Researcher: A tryptophan sits on a loop at this site of a bacterial chalcone isomerase domain-containing protein, among both hydrophobic and charged residues.

The target sequence is: MIDRRQLVLAAAAGLLLARPAVAQMTIAGQTFPATMKVGNAELVLNGVGTRSVAWLDGYAAALYLSKRANTPDQVVATPGAKRLQLRMLQTAPAKEFVKAIDKGFRRNTPAAQQPALAQRQAALDAQVMAAKQVKKGDVVNLDYLPGRGLVFSMNGKPGGADLPGEDLYAAVLRIFLGDRPVDERLKAGLLGQPKS

The starting minibinder, 78 residues long, is: MTEEEEEAVLERIYRKSKRLFLAGPFIFGPAADEAASKYVRMMNAAPSVEEVQRIFDEMEPEMKELIRKNGVDLEEFQ

Predicted starting complex, target first:
């Protein structure tokens, strides 16, 4: 009863005081701005989360899109540039991130699609491996740039050549947002879903 | 055991657990995450530092076997 009345009053009066479509968010000591310029596009923060094991936070992550999206399919279908940013909270060998990326591809990419992605996946792996380590404090960006494809960068420096194809970027997103994601809480956070 | 000695034991267990969790469950997804989380809940509920050590001694070989089975070199983790 009270909740229905509050909802109606919010719709008639309070909701016209619009929440910001996007607000900055802080998680695990990391503050992600409400918007971010990626290439020539200004993107909005869609959500944030952590990859964690027990008390150990491995990294914090944020998803930036041209407009808000609430499901994995909506995220993939969102037009324009995209950014998935990982801020490392621990140091680990680059080869272990490659193993995790490869496992995530295998688990979340339909088997029929995997052969078409294999060479580009190996190219991404090589760019990650060139870092030798991903260190605490490193900022990793996995960007989609229209006309260019997947752009991997670390601390603002591209790791190699652009990797073309929307299919490749969708497969990368599914590592985090697919049916068997690396971390269910991270998936929920990146989709902007409330904790509950 | 003195308070200082107990703190040193707990710090060593924390440091070793961090390496094991980063090397093992961090890479291998939610099922490994749950095993690590279960042991941490047990250690947090333990009534003494001696019991925390006993629980860690059970956990460590399980995590090391997971790490080994997946070709991970624990020496490369801090």
């Amino acid at each position: 009863m009270i909740d229905r009345r509050q909802l109606v009053l919010a719709a008639a009066a309070g909701l016209l005081l619009a929440r910001p479509a996007v607000a900055q968010m802080t998680i695990a000591g990391q503050t992600f701005p409400a918007t971010m310029k990626v290439g020539n596009a200004e993107l909005v923060l869609n959500g944030v989360g952590t990859r964690s094991v027990a008390w150990l936070d491995g990294y914090a992550a944020a998803l930036y899109l041209s407009k808000r999206a609430n499901t994995p399919d909506q995220v993939v279908a969102t037009p324009g540039a995209k950014r998935l940013q990982l801020r490392m909270l621990q140091t680990a060998p680059a080869k272990e991130f490659v193993k995790a990326i490869d496992k995530g591809f295998r688990r979340n990419t339909p088997a029929a699609q995997q052969p078409a992605l294999a060479q580009r996946q190996a190219a991404l792996d090589a760019q990650v491996m060139a870092a030798k380590q991903v260190k605490k404090g490193d900022v990793v960006n996995l960007d989609y740039l229209p006309g260019r494809g997947l752009v991997f960068s670390m601390n603002g420096k591209p790791g190699g050549a652009d990797l073309p194809g929307e299919d490749l970027y969708a497969a990368v997103l599914r590592i985090f947002l697919g049916d068997r994601p690396v971390d269910e809480r991270l998936k929920a956070g990146l989709l902007g879903q409330p904790k509950s | 055991m003195t308070e200082e000695e107990e703190e040193a034991v707990l710090e060593r267990i924390y440091r070793k657990s961090k390496r094991l969790f980063l090397a093992g469950p961090f890479i291998f997804g939610p099922a490994a995450d749950e095993a690590a989380s279960k042991y941490v809940r047990m250690m947090n509920a333990a009534p003494s530092v001696e019991e925390v050590q006993r629980i860690f001694d059970e956990m460590e070989p399980e995590m090391k076997e997971l790490i080994r089975k997946n070709g991970v070199d624990l020496e490369e983790f801090q």

Modeller: Every structure and outcome here is a computed prediction, with no measured affinity behind it.

Researcher: Take Ser17Pro with Val40Leu in the binder. Ser17, in helix 1, grazes target Trp55, while Val40, in helix 2, rests against target Ala54 and Trp55. What happens?

Modeller: The modelled interface deteriorates sharply, leaving no reliable pose. Proline lacks a backbone amide hydrogen and may disrupt helix 1, though the larger leucine could also crowd the target's loop.

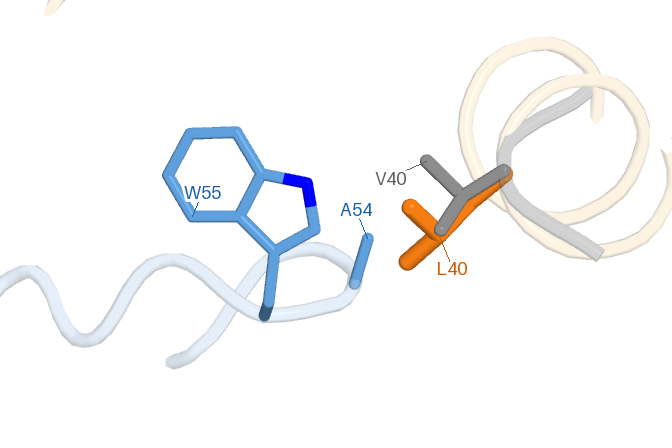
Val40Leu is overlaid on the earlier pose, with the old side chain gray, the new one orange, and target Ala54 and Trp55 blue. Each close-up shows one of several predicted models, with close polar atoms joined by dashes; the text follows the consensus of the predictions, so the two can differ.

Researcher: What about Ser17Thr with Asp33Lys? Asp33, in helix 2, forms a salt bridge with target Arg51 but lies near the like-charged target Asp183.

Modeller: That is expected to hurt badly, and the binder's placement becomes uncertain. Lysine may repel Arg51, and beta-branched threonine may suit the helix poorly.

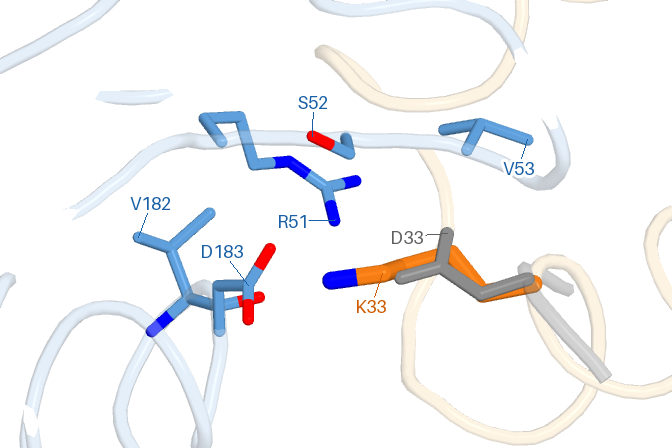
Asp33Lys is overlaid on the earlier pose near target Arg51 and Asp183.

Researcher: Consider Phe26Tyr with Ala36Val. Phe26, in helix 1, nestles among target Arg51, Val53, Gly58, Tyr59 and Phe97, its backbone hydrogen-bonding to Arg51. Ala36, in helix 2, brushes target Val53.

Modeller: The modelled interface deteriorates severely, with no dependable arrangement. Burying tyrosine's hydroxyl may be costly, or valine may fit its helix poorly.

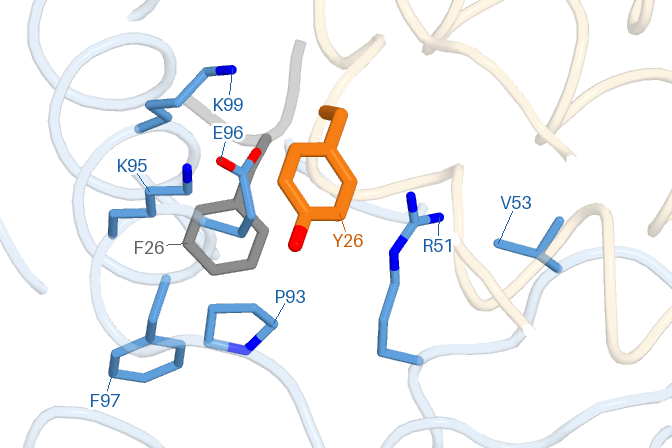
Phe26Tyr is shown with target Arg51, Val53, Glu96 and Phe97.

Researcher: And Phe26Tyr with Tyr14Phe? Tyr14, in helix 1, lies against target Trp55.

Modeller: This too is expected to hurt greatly, and no trustworthy pose emerges. The shared mutation casts suspicion on a hydroxyl at position 26, although neither mutant isolates it.

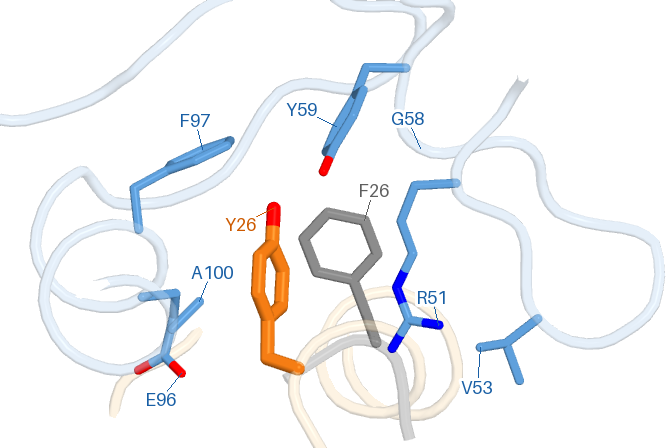
Phe26Tyr is shown with target Arg51, Val53, Tyr59 and Phe97.

Researcher: How does Phe28His with Asp33Val fare? Phe28, in a loop, hydrogen-bonds through its backbone to target Lys103, and Asp33 pairs with target Arg51.

Modeller: There is a large deterioration in the modelled interface, and the new contacts are uncertain. Valine cannot keep the salt bridge, which is a plausible cause, but histidine may contribute.

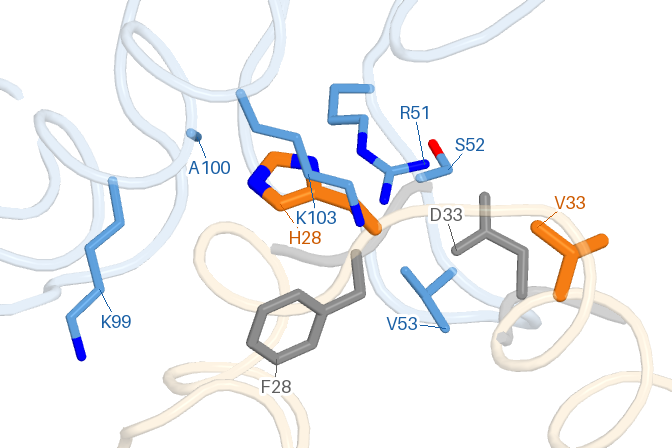
Asp33Val and Phe28His are overlaid on the earlier pose near target Arg51 and Lys103.

Researcher: Another mutant combines Val40Phe and Phe77Leu. Val40 meets target Ala54 and Trp55, while Phe77, in the binder's tail, covers target Ala92, Pro93 and Glu96.

Modeller: The pair is expected to hurt substantially, leaving the docking unresolved. Phenylalanine may be too bulky beside Trp55, while leucine gives up a flat ring suited to lying against proline.

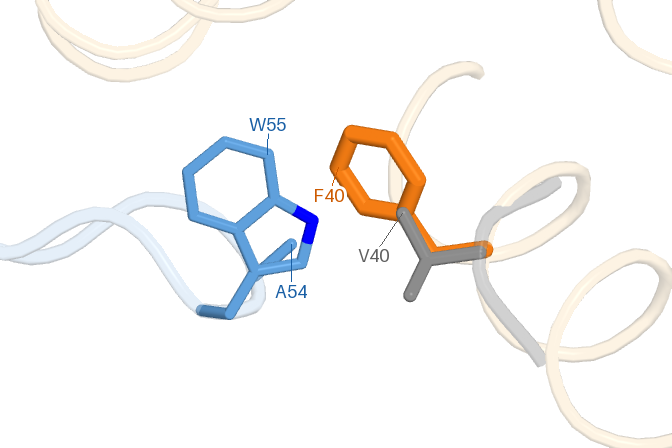
Val40Phe is overlaid on the earlier pose beside target Ala54 and Trp55.

Researcher: What of Arg12Glu with Pro30Asn? Arg12, in helix 1, has no consistent target contact. Pro30, in a loop, skims target Arg107, Pro181 and Val182.

Modeller: The modelled interface improves, and both mutations carry forward into the best design so far. Binder Glu12 still has no steady partner, and Asn30 only grazes target Arg107 and Pro181, so the contacts do not explain the gain. Removing proline might let the loop settle more comfortably.

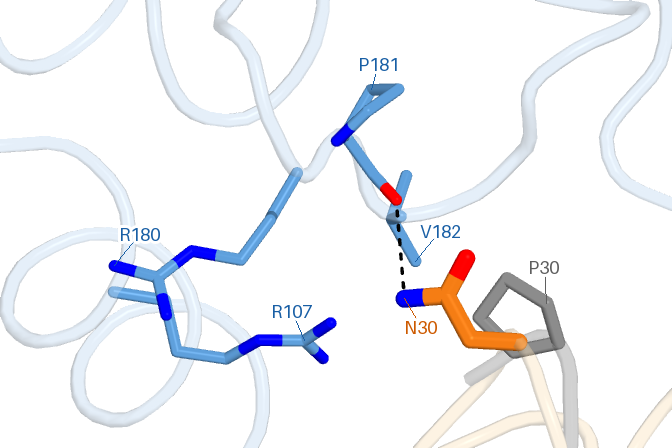
Pro30Asn is shown with target Arg107, Pro181 and Val182.

Researcher: On that design, take Phe28Pro with Gln78Asn. Phe28 now lightly contacts target Lys103 and Arg107, and the terminal Gln78 has no lasting target contact.

Modeller: This combination is expected to hurt severely and gives no credible pose. Proline restricts the loop's backbone, but the contacts offer no clear explanation.

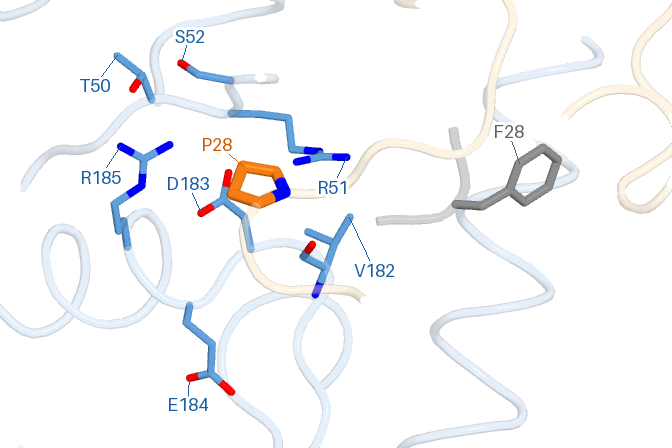
Phe28Pro is overlaid on the earlier pose with target Arg51, Val182 and Asp183.

Researcher: And Phe28Pro with Glu76Ser? Glu76, in the tail, makes a salt bridge with target Lys95 but sits near the negative target Glu96.

Modeller: Here the modelled interface improves greatly, and both mutations join the best design so far. Binder Pro28 settles against target Lys103 and Arg107, while Ser76 only brushes target Pro93, Lys95 and Glu96. The pose shifts: binder Phe21 gains target Ala54 and Leu56, and binder Phe26 gains target Ala92 while losing Gly58 and Arg51, hydrogen bond included. Reshaping the loop and easing repulsion may together allow a better fit. Given its result alongside Gln78Asn, proline is no guarantee.

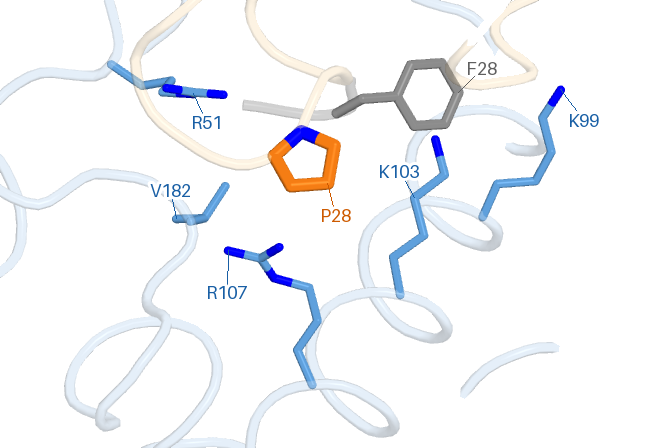
Phe28Pro is shown with target Lys103 and Arg107.

Researcher: From there, what does Phe26Gln with Ser76Phe do? Phe26 now lies against target Ala92, Glu96 and Phe97, with a backbone hydrogen bond to target Lys103. Ser76 has only those light contacts.

Modeller: The modelled interface deteriorates drastically, and the binder cannot be placed reliably. Polar glutamine probably replaces the ring poorly beside Phe97, although added bulk at 76 may also interfere.

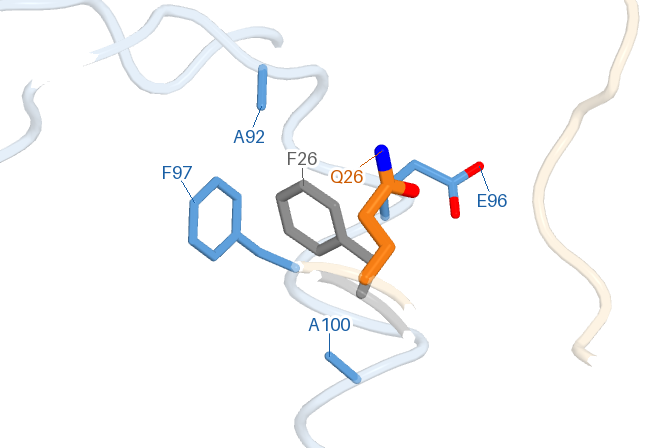
Phe26Gln is overlaid on the earlier pose near target Ala92, Glu96 and Phe97.

Researcher: Consider Tyr14His with Asn70Phe. Tyr14 still leans on target Trp55, and the backbone of Asn70, in helix 3, hydrogen-bonds to target Lys103.

Modeller: They are expected to hurt a great deal, with no clear pose remaining. Histidine may cover the tryptophan less well. Phenylalanine could in principle keep a backbone bond, but its bulk might displace helix 3.

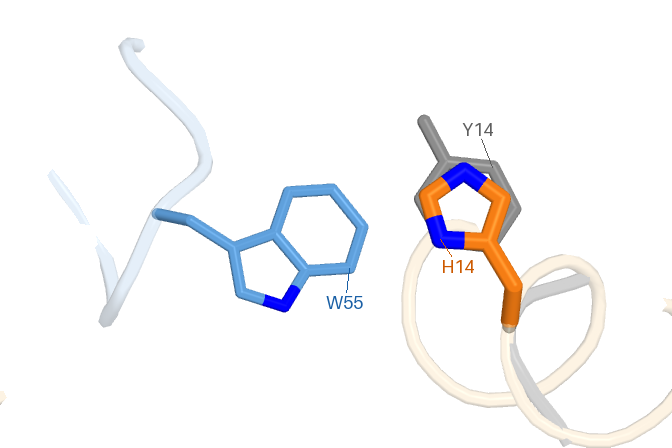
Tyr14His is overlaid on the earlier pose beside target Trp55.

Researcher: What about Tyr14Arg at that same Trp55 contact, with Ile27Val? Ile27, in a loop, makes a backbone hydrogen bond to target Arg51.

Modeller: Again the modelled interface deteriorates steeply, and the placement is doubtful. Both this and Tyr14His fit a preference for tyrosine against the tryptophan, though shortening residue 27 could also unsettle the loop.

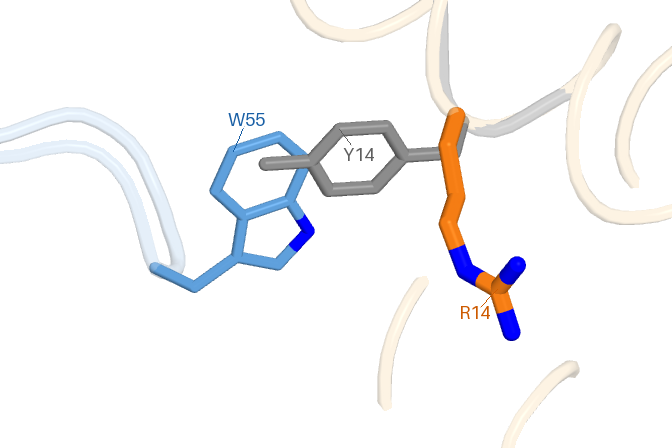
Tyr14Arg is overlaid on the earlier pose beside target Trp55.

Researcher: And Ser37Trp with Phe77Leu? Ser37, in helix 2, just reaches target Ala54, and Phe77 still covers target Ala92, Pro93 and Glu96.

Modeller: This mutant is expected to hurt binding badly and yields no convincing complex. Tryptophan may lack room beside Ala54, and losing the ring at 77 is again a suspect.

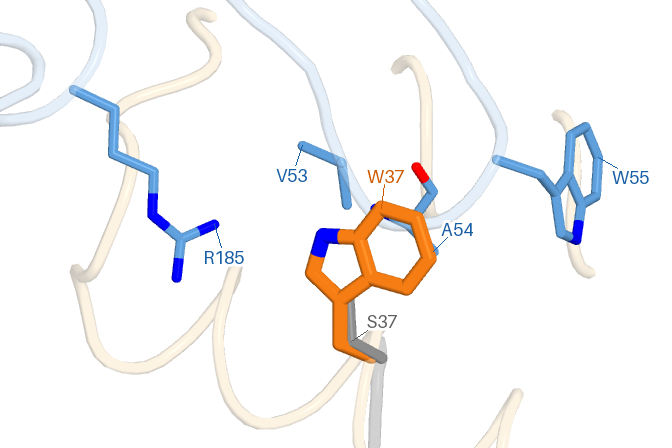
Ser37Trp is overlaid on the earlier pose near target Ala54 and Trp55.

Researcher: Suppose Phe77Gln replaces that ring, together with Asp33Gln. Asp33 now touches target Val53, hydrogen-bonds to the backbone of target Ala54 and forms a salt bridge with target Arg185.

Modeller: The modelled interface deteriorates greatly. Binder Gln33 trades those contacts for a hydrogen bond to the backbone of target Ser52, and Gln77 keeps only target Pro93. Binder Ala32 leaves target Val53. In return, binder Gly24 gains a backbone hydrogen bond to target Arg51, binder Leu74 meets target Pro93 and Glu96, and binder Asp73 moves away from the like charge of Glu96. Those changes apparently cannot repay the lost salt bridge and aromatic packing.

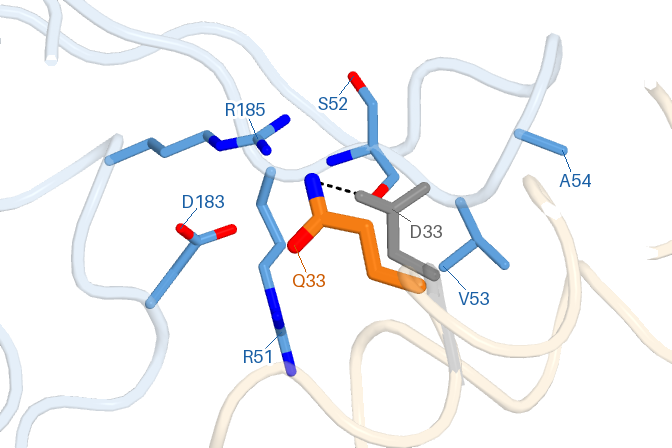
Asp33Gln is shown with target Ser52, Val53, Ala54 and Arg185.

Researcher: How about Lys18His with Ser76Arg? Lys18, in helix 1, lies along target Trp55 and Leu56, and Ser76 grazes target Pro93, Lys95 and Glu96.

Modeller: That pairing is expected to hurt severely, leaving the pose undetermined. Histidine may not reproduce the packing of lysine's long, flexible chain, and arginine could repel Lys95.

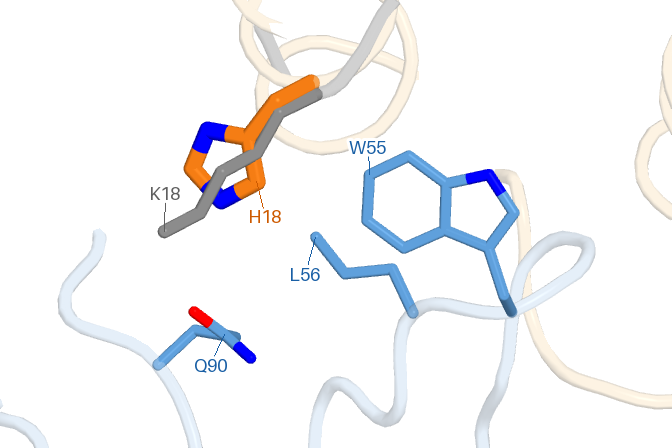
Lys18His is overlaid on the earlier pose near target Trp55, Leu56 and Gln90.

Researcher: What happens with Pro28Asp and Ser76Glu? Pro28 rests against target Lys103 and Arg107, while Ser76 sits loosely by target Lys95.

Modeller: The modelled interface holds about level, so the best design so far stays. Binder Asp28 lies against target Arg107 and forms a salt bridge with it. Binder Glu76 contacts target Pro93 and Lys95, restoring the salt bridge to the lysine. These charge pairs may offset the lost proline packing. The result also suggests that the earlier gain owes more to replacing Phe28 than to removing Glu76.

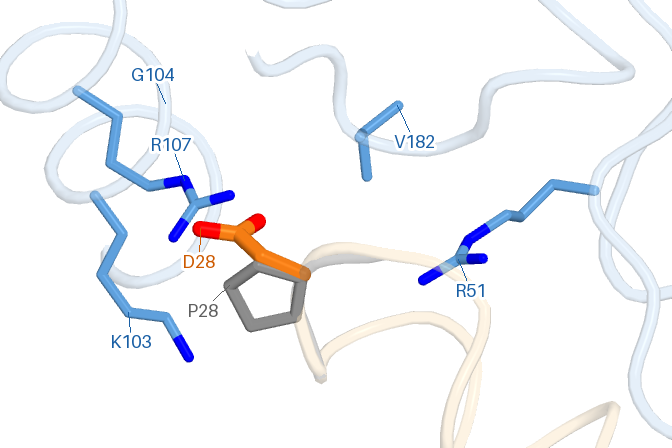
Pro28Asp is shown with target Lys103 and Arg107.

Researcher: Which design is best overall?

Modeller: It carries Arg12Glu, Phe28Pro, Pro30Asn and Glu76Ser, and its confidently modelled interface improves greatly on the start.

Its sequence is: MTEEEEEAVLEEIYRKSKRLFLAGPFIPGNAADEAASKYVRMMNAAPSVEEVQRIFDEMEPEMKELIRKNGVDLESFQ

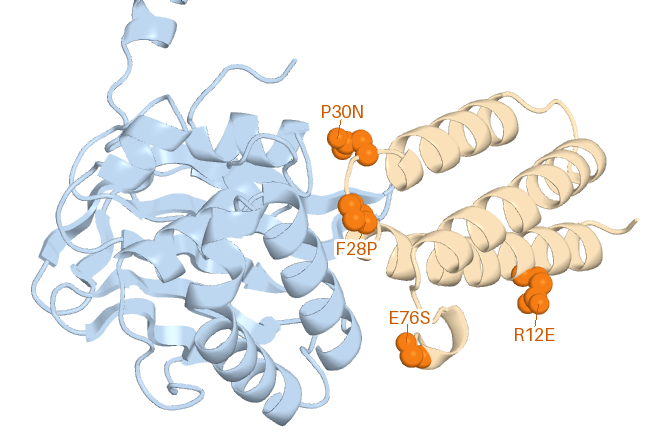
The final complex has the target in pale blue, the binder in pale orange and the changed side chains as orange spheres.

Researcher: What does this target want from a binder?

Modeller: The predictions favor a close, largely nonpolar cover over target Val53 through Leu56, centred on Trp55. The binder supplies it with aromatic Tyr14 and Phe21, the aliphatic chains of Lys18 and Leu22, and compact Val40. They also favor phenylalanine at binder positions 26 and 77, against target Phe97 and Pro93 respectively, and aspartate at 33, paired with target Arg185.

The binder's loop after helix 1 offers room for change. In the best model its backbone hydrogen-bonds to target Arg51 and Val182, and Asn30 bonds to target Asp183 and the backbone of Glu184. Position 28, facing target Arg107, does well as proline with Ser76 or as aspartate with Glu76.

Because the mutations come in pairs, individual preferences remain inferences. With that limit, the predictions argue against proline in the middle of helix 1, extra bulk at 37 or 40, polar groups at 26, replacing Tyr14 or Lys18, and losing the charge at 33 or the ring at 77.